Designing a nanobody against a Hymenobacter lipoprotein

The target is a lipoprotein from the bacterium Hymenobacter, or possibly one domain of it.

Target sequence: MEPEPAPADTQAAFEADFSLQHQQQAFLPGMTQPELTVRLEELKYTFCPEGLMCFVGPSAWPELNVTDAQGRTQRVVFTPFNAQRVPSTAWLDTTSVRANNRRYVFTYQRWQIVKPLGRGVYPGKSDFTLWFRINRIGK

Starting nanobody sequence: QVQLQESGGGLVQPGGSLRLSCAASGDISNVQSLGWYRQSPGKQRELVATILYPGFPAHVYSVKGRFTISRENAKNAWYLQMNSLKPEDTGVYYCHAKDWDERDSWGQGTQVTVSS

Here is the predicted structure of the unmutated complex.
């Protein structure tokens, strides 16, 4: 089976939820002269194989590559812990990012596997969709 | 891609112990999983124990409390301590590693025989 093609670039709004697949890039607030370009660069995860006793639930650890308006890049690493979901405002991790002479709060909200995997199938990176939100901080 | 080599198999009486070792040709500290599989005659290879990223061990029910998987990143090695061995544990044991590029690496196998 041939490898899946890289996901198409997308656009996202600040202060709104958006999703990324592995190697997908989003332009904020749009593709014309973006303020930030955000790529899901690395994805690590754990998933309990069928038939094993696991004492931890599945988790996903994203690393973003964030490019500012001048083309400068930095890594943004999330290390979510076992947080219980809260109603409608659930999130897994947040971090502060400085770029463009301002601050942003990046929120890693959740991950999901959008397609049924079938019995006994261990997910690959391309099976995951991760959700984020980027808030610009006031003066 | 790493190359793997098992050692530590052998013949042992029921109730006895063996320690299997897997030596890797390269760094194992940042992989998706490290594991031990076994294959009995006429059966498919089955997972016995694994270390899931970032370091969570997991075992099948049939070996609960008897087998312990562990690793030593500095030596690029991981182990299966097998205690209270039973005849049904007899088989060829393979070590396995899966990297983040979905590549599997397997050892050649080491025989474990549990009989009187």
């Amino acid at each position: 089976m041939e490898p899946e093609p890289a996901p198409a670039d997308t656009q996202a709004a600040f202060e709104a939820d958006f999703s990324l697949q592995h190697q997908q890039q989003a332009f904020l607030p749009g593709m014309t002269q973006p303020e930030l370009t955000v790529r899901l660069e690395e994805l690590k995860y754990t998933f309990c194989p069928e038939g094993l006793m696991c004492f931890v639930g599945p988790s996903a650890w994203p690393e973003l590559n964030v490019t500012d308006a001048q083309g400068r890049t930095q890594r943004v690493v999330f290390t979510p812990f076992n947080a219980q979901r809260v109603p409608s405002t659930a999130w897994l991790d947040t971090t502060s990012v400085r770029a463009n002479n301002r601050r942003y709060v990046f929120t890693y909200q959740r991950w999901q596997i959008v397609k049924p995997l079938g019995r006994g199938v261990y997910p690959g990176k391309s099976d995951f969709t991760l959700w984020f939100r980027i808030n610009r901080i006031g003066k | 891609q790493v190359q793997l080599q098992e050692s530590g198999g052998g013949l042992v009486q029921p109730g006895g112990s063996l320690r299997l070792s897997c030596a890797a040709s390269g760094d194992i500290s940042n992989v998706q999983s490290l594991g031990w599989y076994r294959q009995s005659p006429g059966k498919q290879r089955e997972l016995v124990a694994t270390i899931l990223y970032p370091g969570f061990p997991a075992h099948v029910y049939s070996v609960k409390g008897r087998f312990t998987i562990s690793r030593e990143n500095a030596k690029n090695a991981w182990y299966l301590q097998m205690n209270s061995l039973k005849p049904e544990d007899t088989g060829v044991y393979y070590c396995h590693a899966k990297d983040w590029d979905e590549r599997d690496s397997w050892g050649q196998g080491t025989q474990v025989t549990v009989s009187s």

The site on the target follows a strand from Leu43 to Thr46 into a largely hydrophobic loop that includes Pro49, Leu52, Met53, Phe55 and Val56. Trp61, Tyr122 and Lys125 add to this surface. Numbering runs sequentially along each chain rather than following an antibody scheme.

All structures and changes in binding here come from computation, not experiment. Each step edits the nanobody and is compared with the working design, the best one so far.

What does F56Y do in CDR2? Prediction: binding is essentially unchanged. The binder's Phe56 rests against the target's Val56, and tyrosine keeps that contact while also reaching the target's Thr46. The added hydroxyl seems tolerated but brings no clear gain, so the working design keeps phenylalanine.

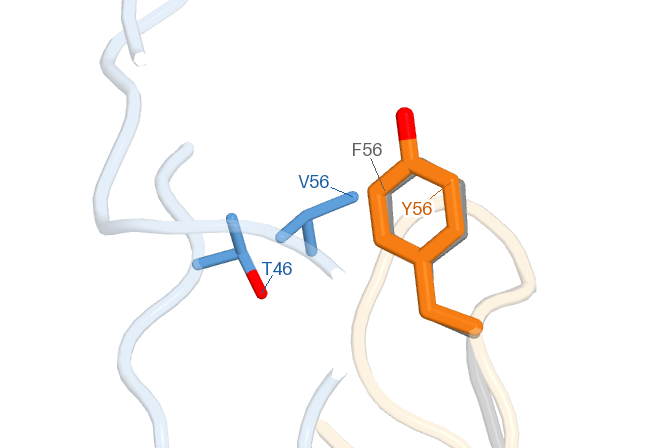
F56Y beside the target's Thr46 and Val56, with the old side chain gray, the new one orange and target residues blue. Dashes in these pictures mark polar contacts in a single prediction; only those that persist from model to model count as bonds in the text.

How does Y53R, also in CDR2, fare? Prediction: the effect is strongly negative. The binder's Tyr53 lies against the target's Lys44 and Trp61 and has a backbone hydrogen bond with Thr46. With arginine, the complex cannot be modelled reliably. Losing a broad ring and putting a positive charge near a lysine may both hurt. The edit is dropped.

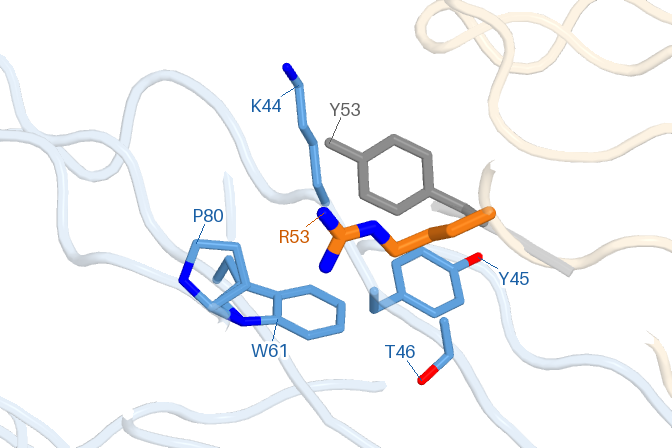
Y53R with the target's Lys44, Tyr45, Thr46, Trp61 and Pro80.

What follows from H59I in CDR2? Prediction: there is little effect either way. The binder's His59 and the target's Met53 share a hydrogen bond between their backbones, which isoleucine can make just as well. The binder's Thr50 loses contact with the target's Leu52, at no evident cost. Histidine stays.

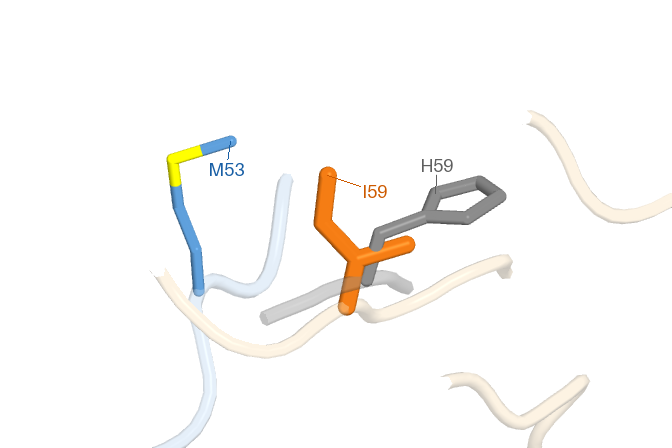
H59I next to the target's Met53.

What about N30R in CDR1? Prediction: the variant binds worse. The binder's Asn30 hydrogen-bonds to the target's Lys44, whereas arginine finds no lasting partner. Asparagine can accept a hydrogen bond from lysine, while arginine is a donor with the same charge as lysine, which probably explains the loss. Asn30 is retained.

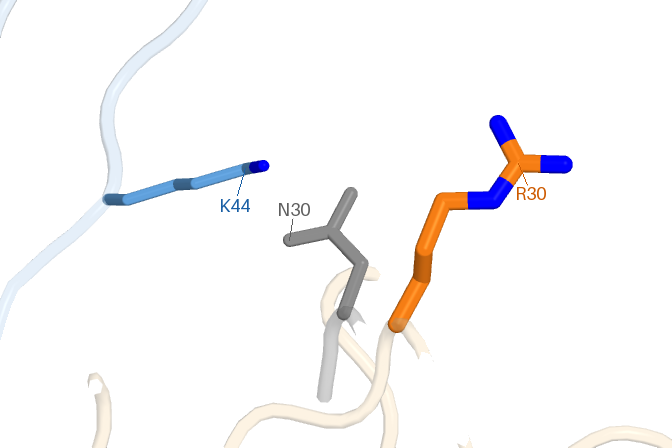
N30R and the target's Lys44.

How does F56L compare? Prediction: it impairs binding. Where the binder's phenylalanine sits against the target's Val56, leucine only grazes it. Both are hydrophobic, so the reach and flat face of a ring seem to matter here. The edit is set aside.

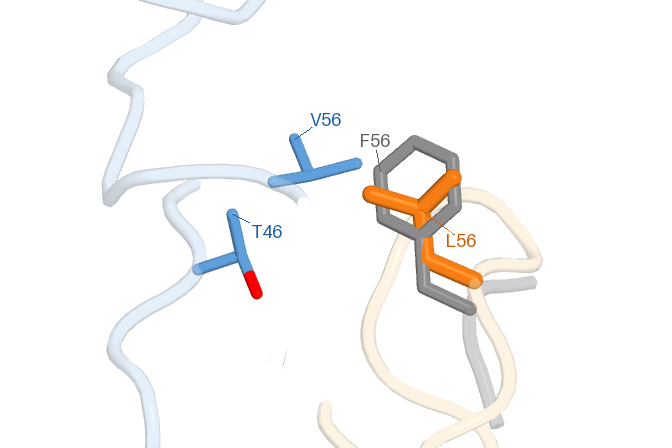
F56L near the target's Thr46 and Val56.

What happens with Y53H? Prediction: the effect is negative. The binding arrangement becomes uncertain, so there is no telling whether histidine keeps tyrosine's contacts with the target's Lys44, Thr46 and Trp61. Its smaller, more polar ring may cover this patch less well. Tyr53 remains.

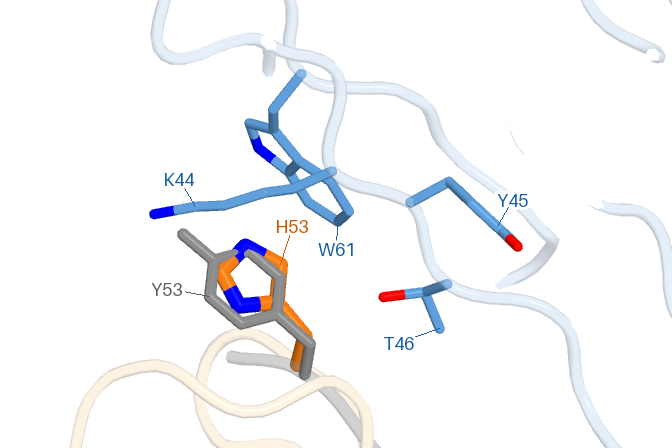
Y53H among the target's Lys44, Tyr45, Thr46 and Trp61.

What comes of Q32Y/P54M, spanning CDR1 and CDR2? Prediction: the pair greatly impairs binding. Beforehand, the binder's Gln32 hydrogen-bonds to the target's Tyr45, and its Pro54 leans on the target's Trp61. Afterwards, no dependable model of the complex emerges. Either a disrupted hydrogen bond or a looser loop could be responsible, but this step cannot separate the edits. Neither is kept.

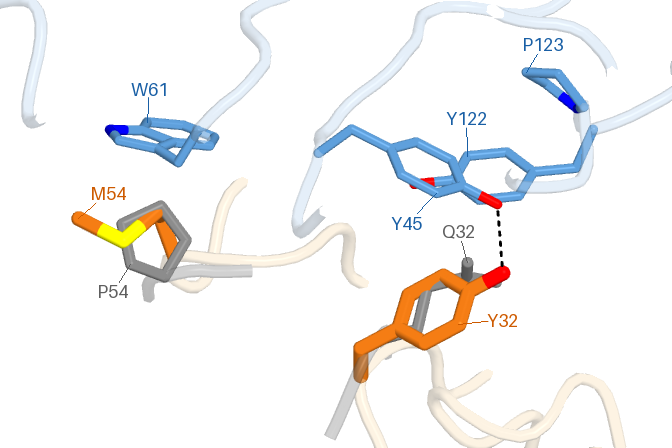
Q32Y/P54M with the target's Tyr45, Trp61, Tyr122 and Pro123.

How does G55W/F56H play out in CDR2? Prediction: binding stays about level. The binder's position 55 makes no stable target contact as glycine or tryptophan, and His56 touches the target's Val56 as phenylalanine did. Elsewhere, gains and losses may offset each other. The binder's Leu52 trades the target's Pro49 for Tyr122, its Pro54 reaches Thr46, and its Tyr61 meets the target's Leu52. Meanwhile, the binder's Asn30 and Thr50 let go of the target's Lys44 and Leu52, respectively. The working design is unchanged.

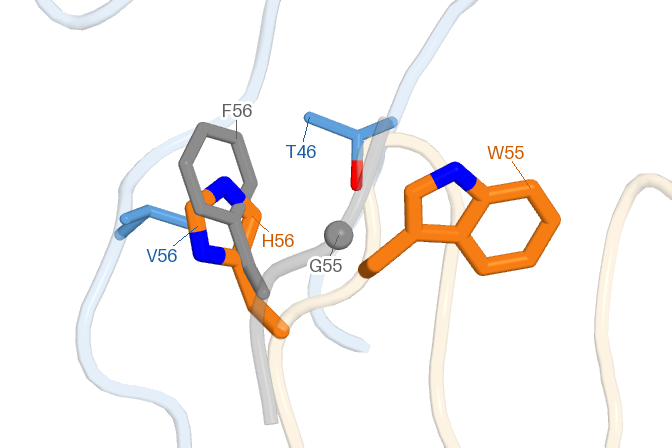
G55W/F56H near the target's Thr46 and Val56.

What is the effect of L52Y in CDR2? Prediction: the design binds better. The binder's leucine touches only the target's Pro49, while tyrosine spans the target's Pro49, Leu52 and Tyr122. The larger ring probably fills this hydrophobic patch more completely. The binder's Pro57 also gains contact with the target's Phe55, and the target's Leu52 now meets the binder's Tyr61 in place of Thr50. L52Y enters the working design.

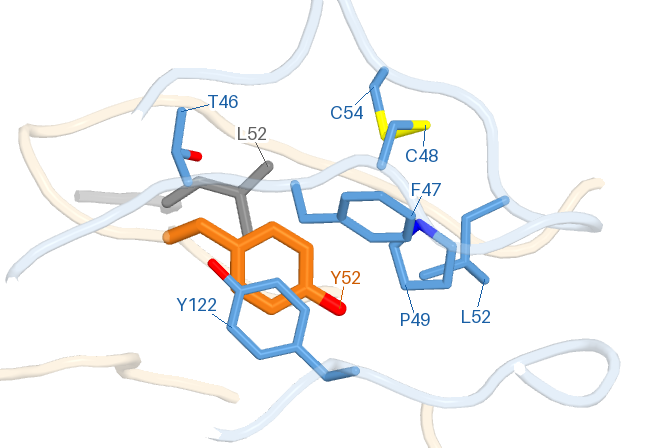
L52Y amid the target's Thr46, Phe47, Cys48, Pro49, Leu52, Cys54 and Tyr122.

What does V31S/F56H, in CDR1 and CDR2, do to this design? Prediction: the effect is positive. The binder's position 31 has no persistent target contact as valine or serine. Its Phe56, which in this design touches the target's Thr46 and Val56, gives way to a histidine that does the same. The contacts do not explain the gain, and neither edit can be credited alone. Both are carried forward.

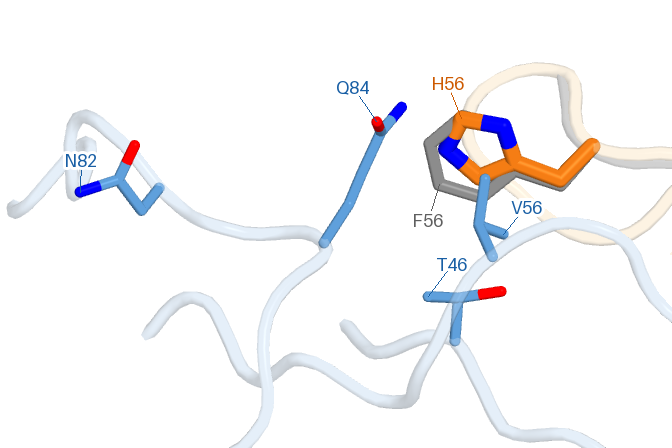
F56H with the target's Thr46, Val56, Asn82 and Gln84.

Where does W100V in CDR3 lead? Prediction: the variant binds far worse. In the working design, Trp100 lies against the target's Lys44, Tyr45 and Lys125, and has a backbone hydrogen bond with Lys125. With valine, the nanobody's placement is unreliable. Such a small side chain presumably cannot bridge an aromatic ring and the hydrocarbon stems of two lysines. Tryptophan stays.

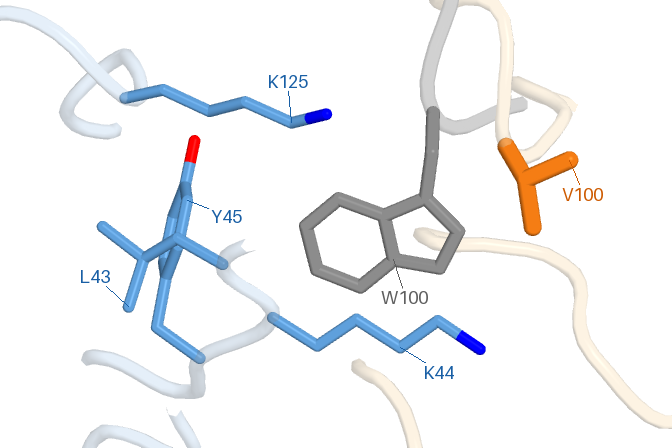
W100V laid onto the earlier design's pose, with the target's Leu43, Lys44, Tyr45 and Lys125.

How does Y53H behave in the current working design? Prediction: it impairs binding severely. Histidine keeps tyrosine's contacts with the target's Lys44 and Trp61 and the backbone hydrogen bond with Thr46, although the binder's Tyr52 parts from the target's Leu52. That hardly accounts for so large a drop. Perhaps the smaller ring buries less surface against the same partners. The edit is not adopted.

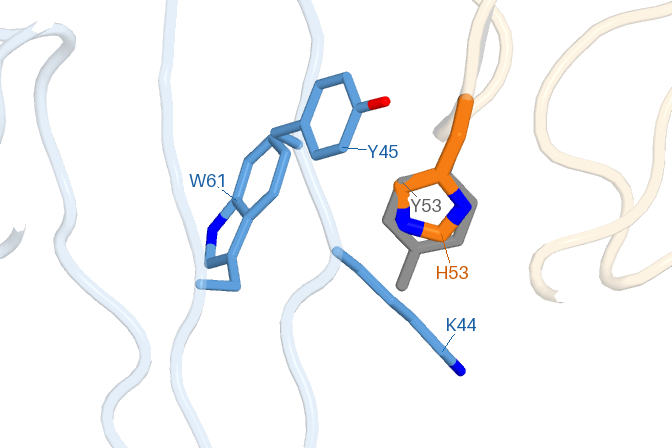
Y53H beside the target's Lys44, Tyr45 and Trp61.

What results from W100Y? Prediction: the effect is sharply negative. Tryptophan's contacts with the target's Lys44, Tyr45 and Lys125 give way to a complex too uncertain to interpret. Together with the valine result, this suggests that the site needs the breadth of tryptophan's fused rings, and that aromatic character alone is insufficient. Trp100 is kept.

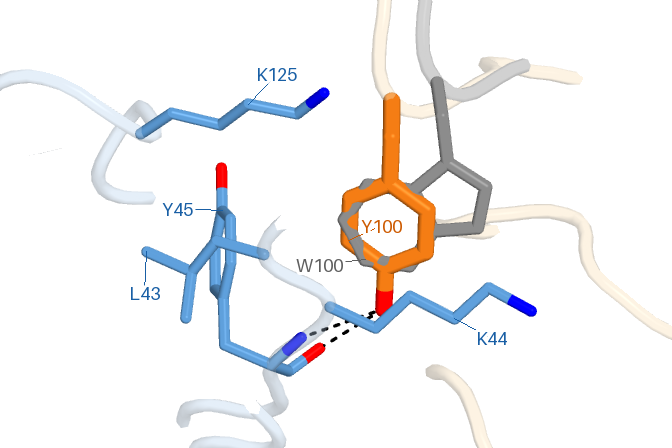
W100Y with the target's Leu43, Lys44, Tyr45 and Lys125.

What does P54V do in CDR2? Prediction: binding is much worse. The binder's proline sits against the target's Trp61, while the valine variant yields no trustworthy arrangement. Proline stacks well on aromatic rings and restrains the backbone, and valine may fall short on either count. This could also apply to methionine in the earlier pair. Pro54 stays.

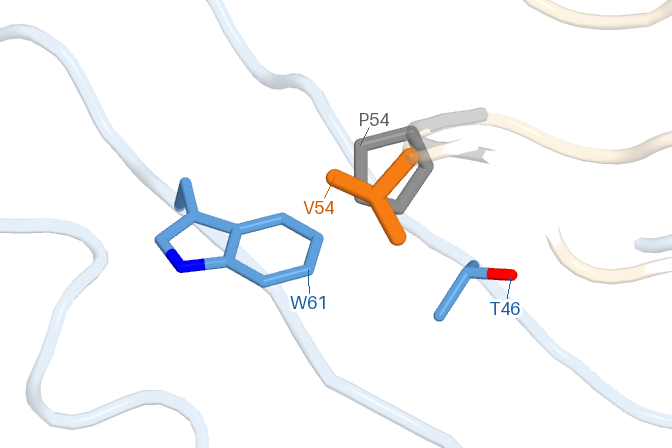
P54V near the target's Thr46 and Trp61.

And what of H59Y? Prediction: it improves binding. Tyrosine preserves histidine's backbone hydrogen bond to the target's Met53 and adds side-chain packing against Met53 and Phe55. A large aromatic ring suits both methionine and phenylalanine, and appears to supply contact that histidine and isoleucine lacked. The binder's Tyr52 and Val60 lose touch with the target's Leu52, but the gain seems to outweigh this. H59Y joins the working design.

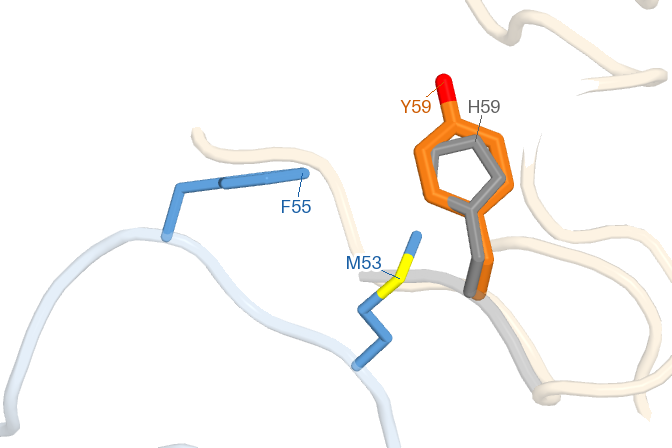
H59Y alongside the target's Met53 and Phe55.

The best design overall carries V31S/L52Y/F56H/H59Y. It is predicted to bind far better than the starting nanobody, and its interface is modelled with confidence.

Final nanobody sequence: QVQLQESGGGLVQPGGSLRLSCAASGDISNSQSLGWYRQSPGKQRELVATIYYPGHPAYVYSVKGRFTISRENAKNAWYLQMNSLKPEDTGVYYCHAKDWDERDSWGQGTQVTVSS

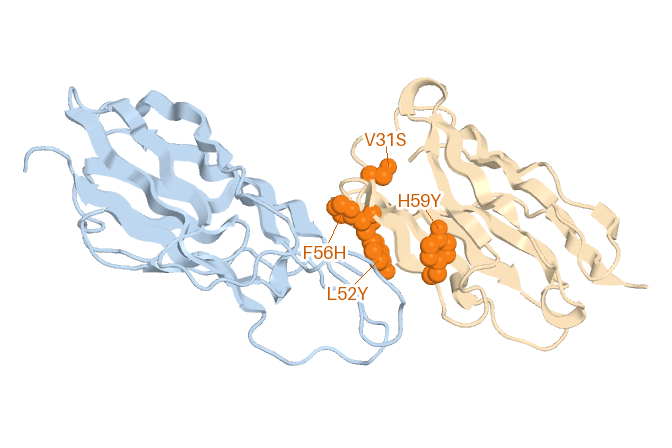
The whole final complex, with the target pale blue, the binder pale orange and side chains that differ from the start as orange spheres.

For this target, the predictions favor a binder built around aromatic packing. They favor keeping the binder's Trp100 against the target's Lys44, Tyr45 and Lys125, and its Tyr53 and Pro54 against the target's Trp61. They also favor tyrosine at binder position 52, facing the target's Pro49 and Tyr122, and at position 59, facing Met53 and Phe55. Binder position 56 appears to need a flat ring, with phenylalanine, tyrosine and histidine all accommodated.

Around this core, the best design retains hydrogen bonds from its Asn30 and Gln32 to the target's Lys44 and Tyr45, though Gln32 was never edited alone. Its framework residues Leu47, Tyr61 and Lys64 rest on the target's loop at Leu52 and Met53. The predictions argue against arginine near the target's Lys44, smaller side chains at binder positions 53 and 100, leucine at 56, and giving up the proline at 54.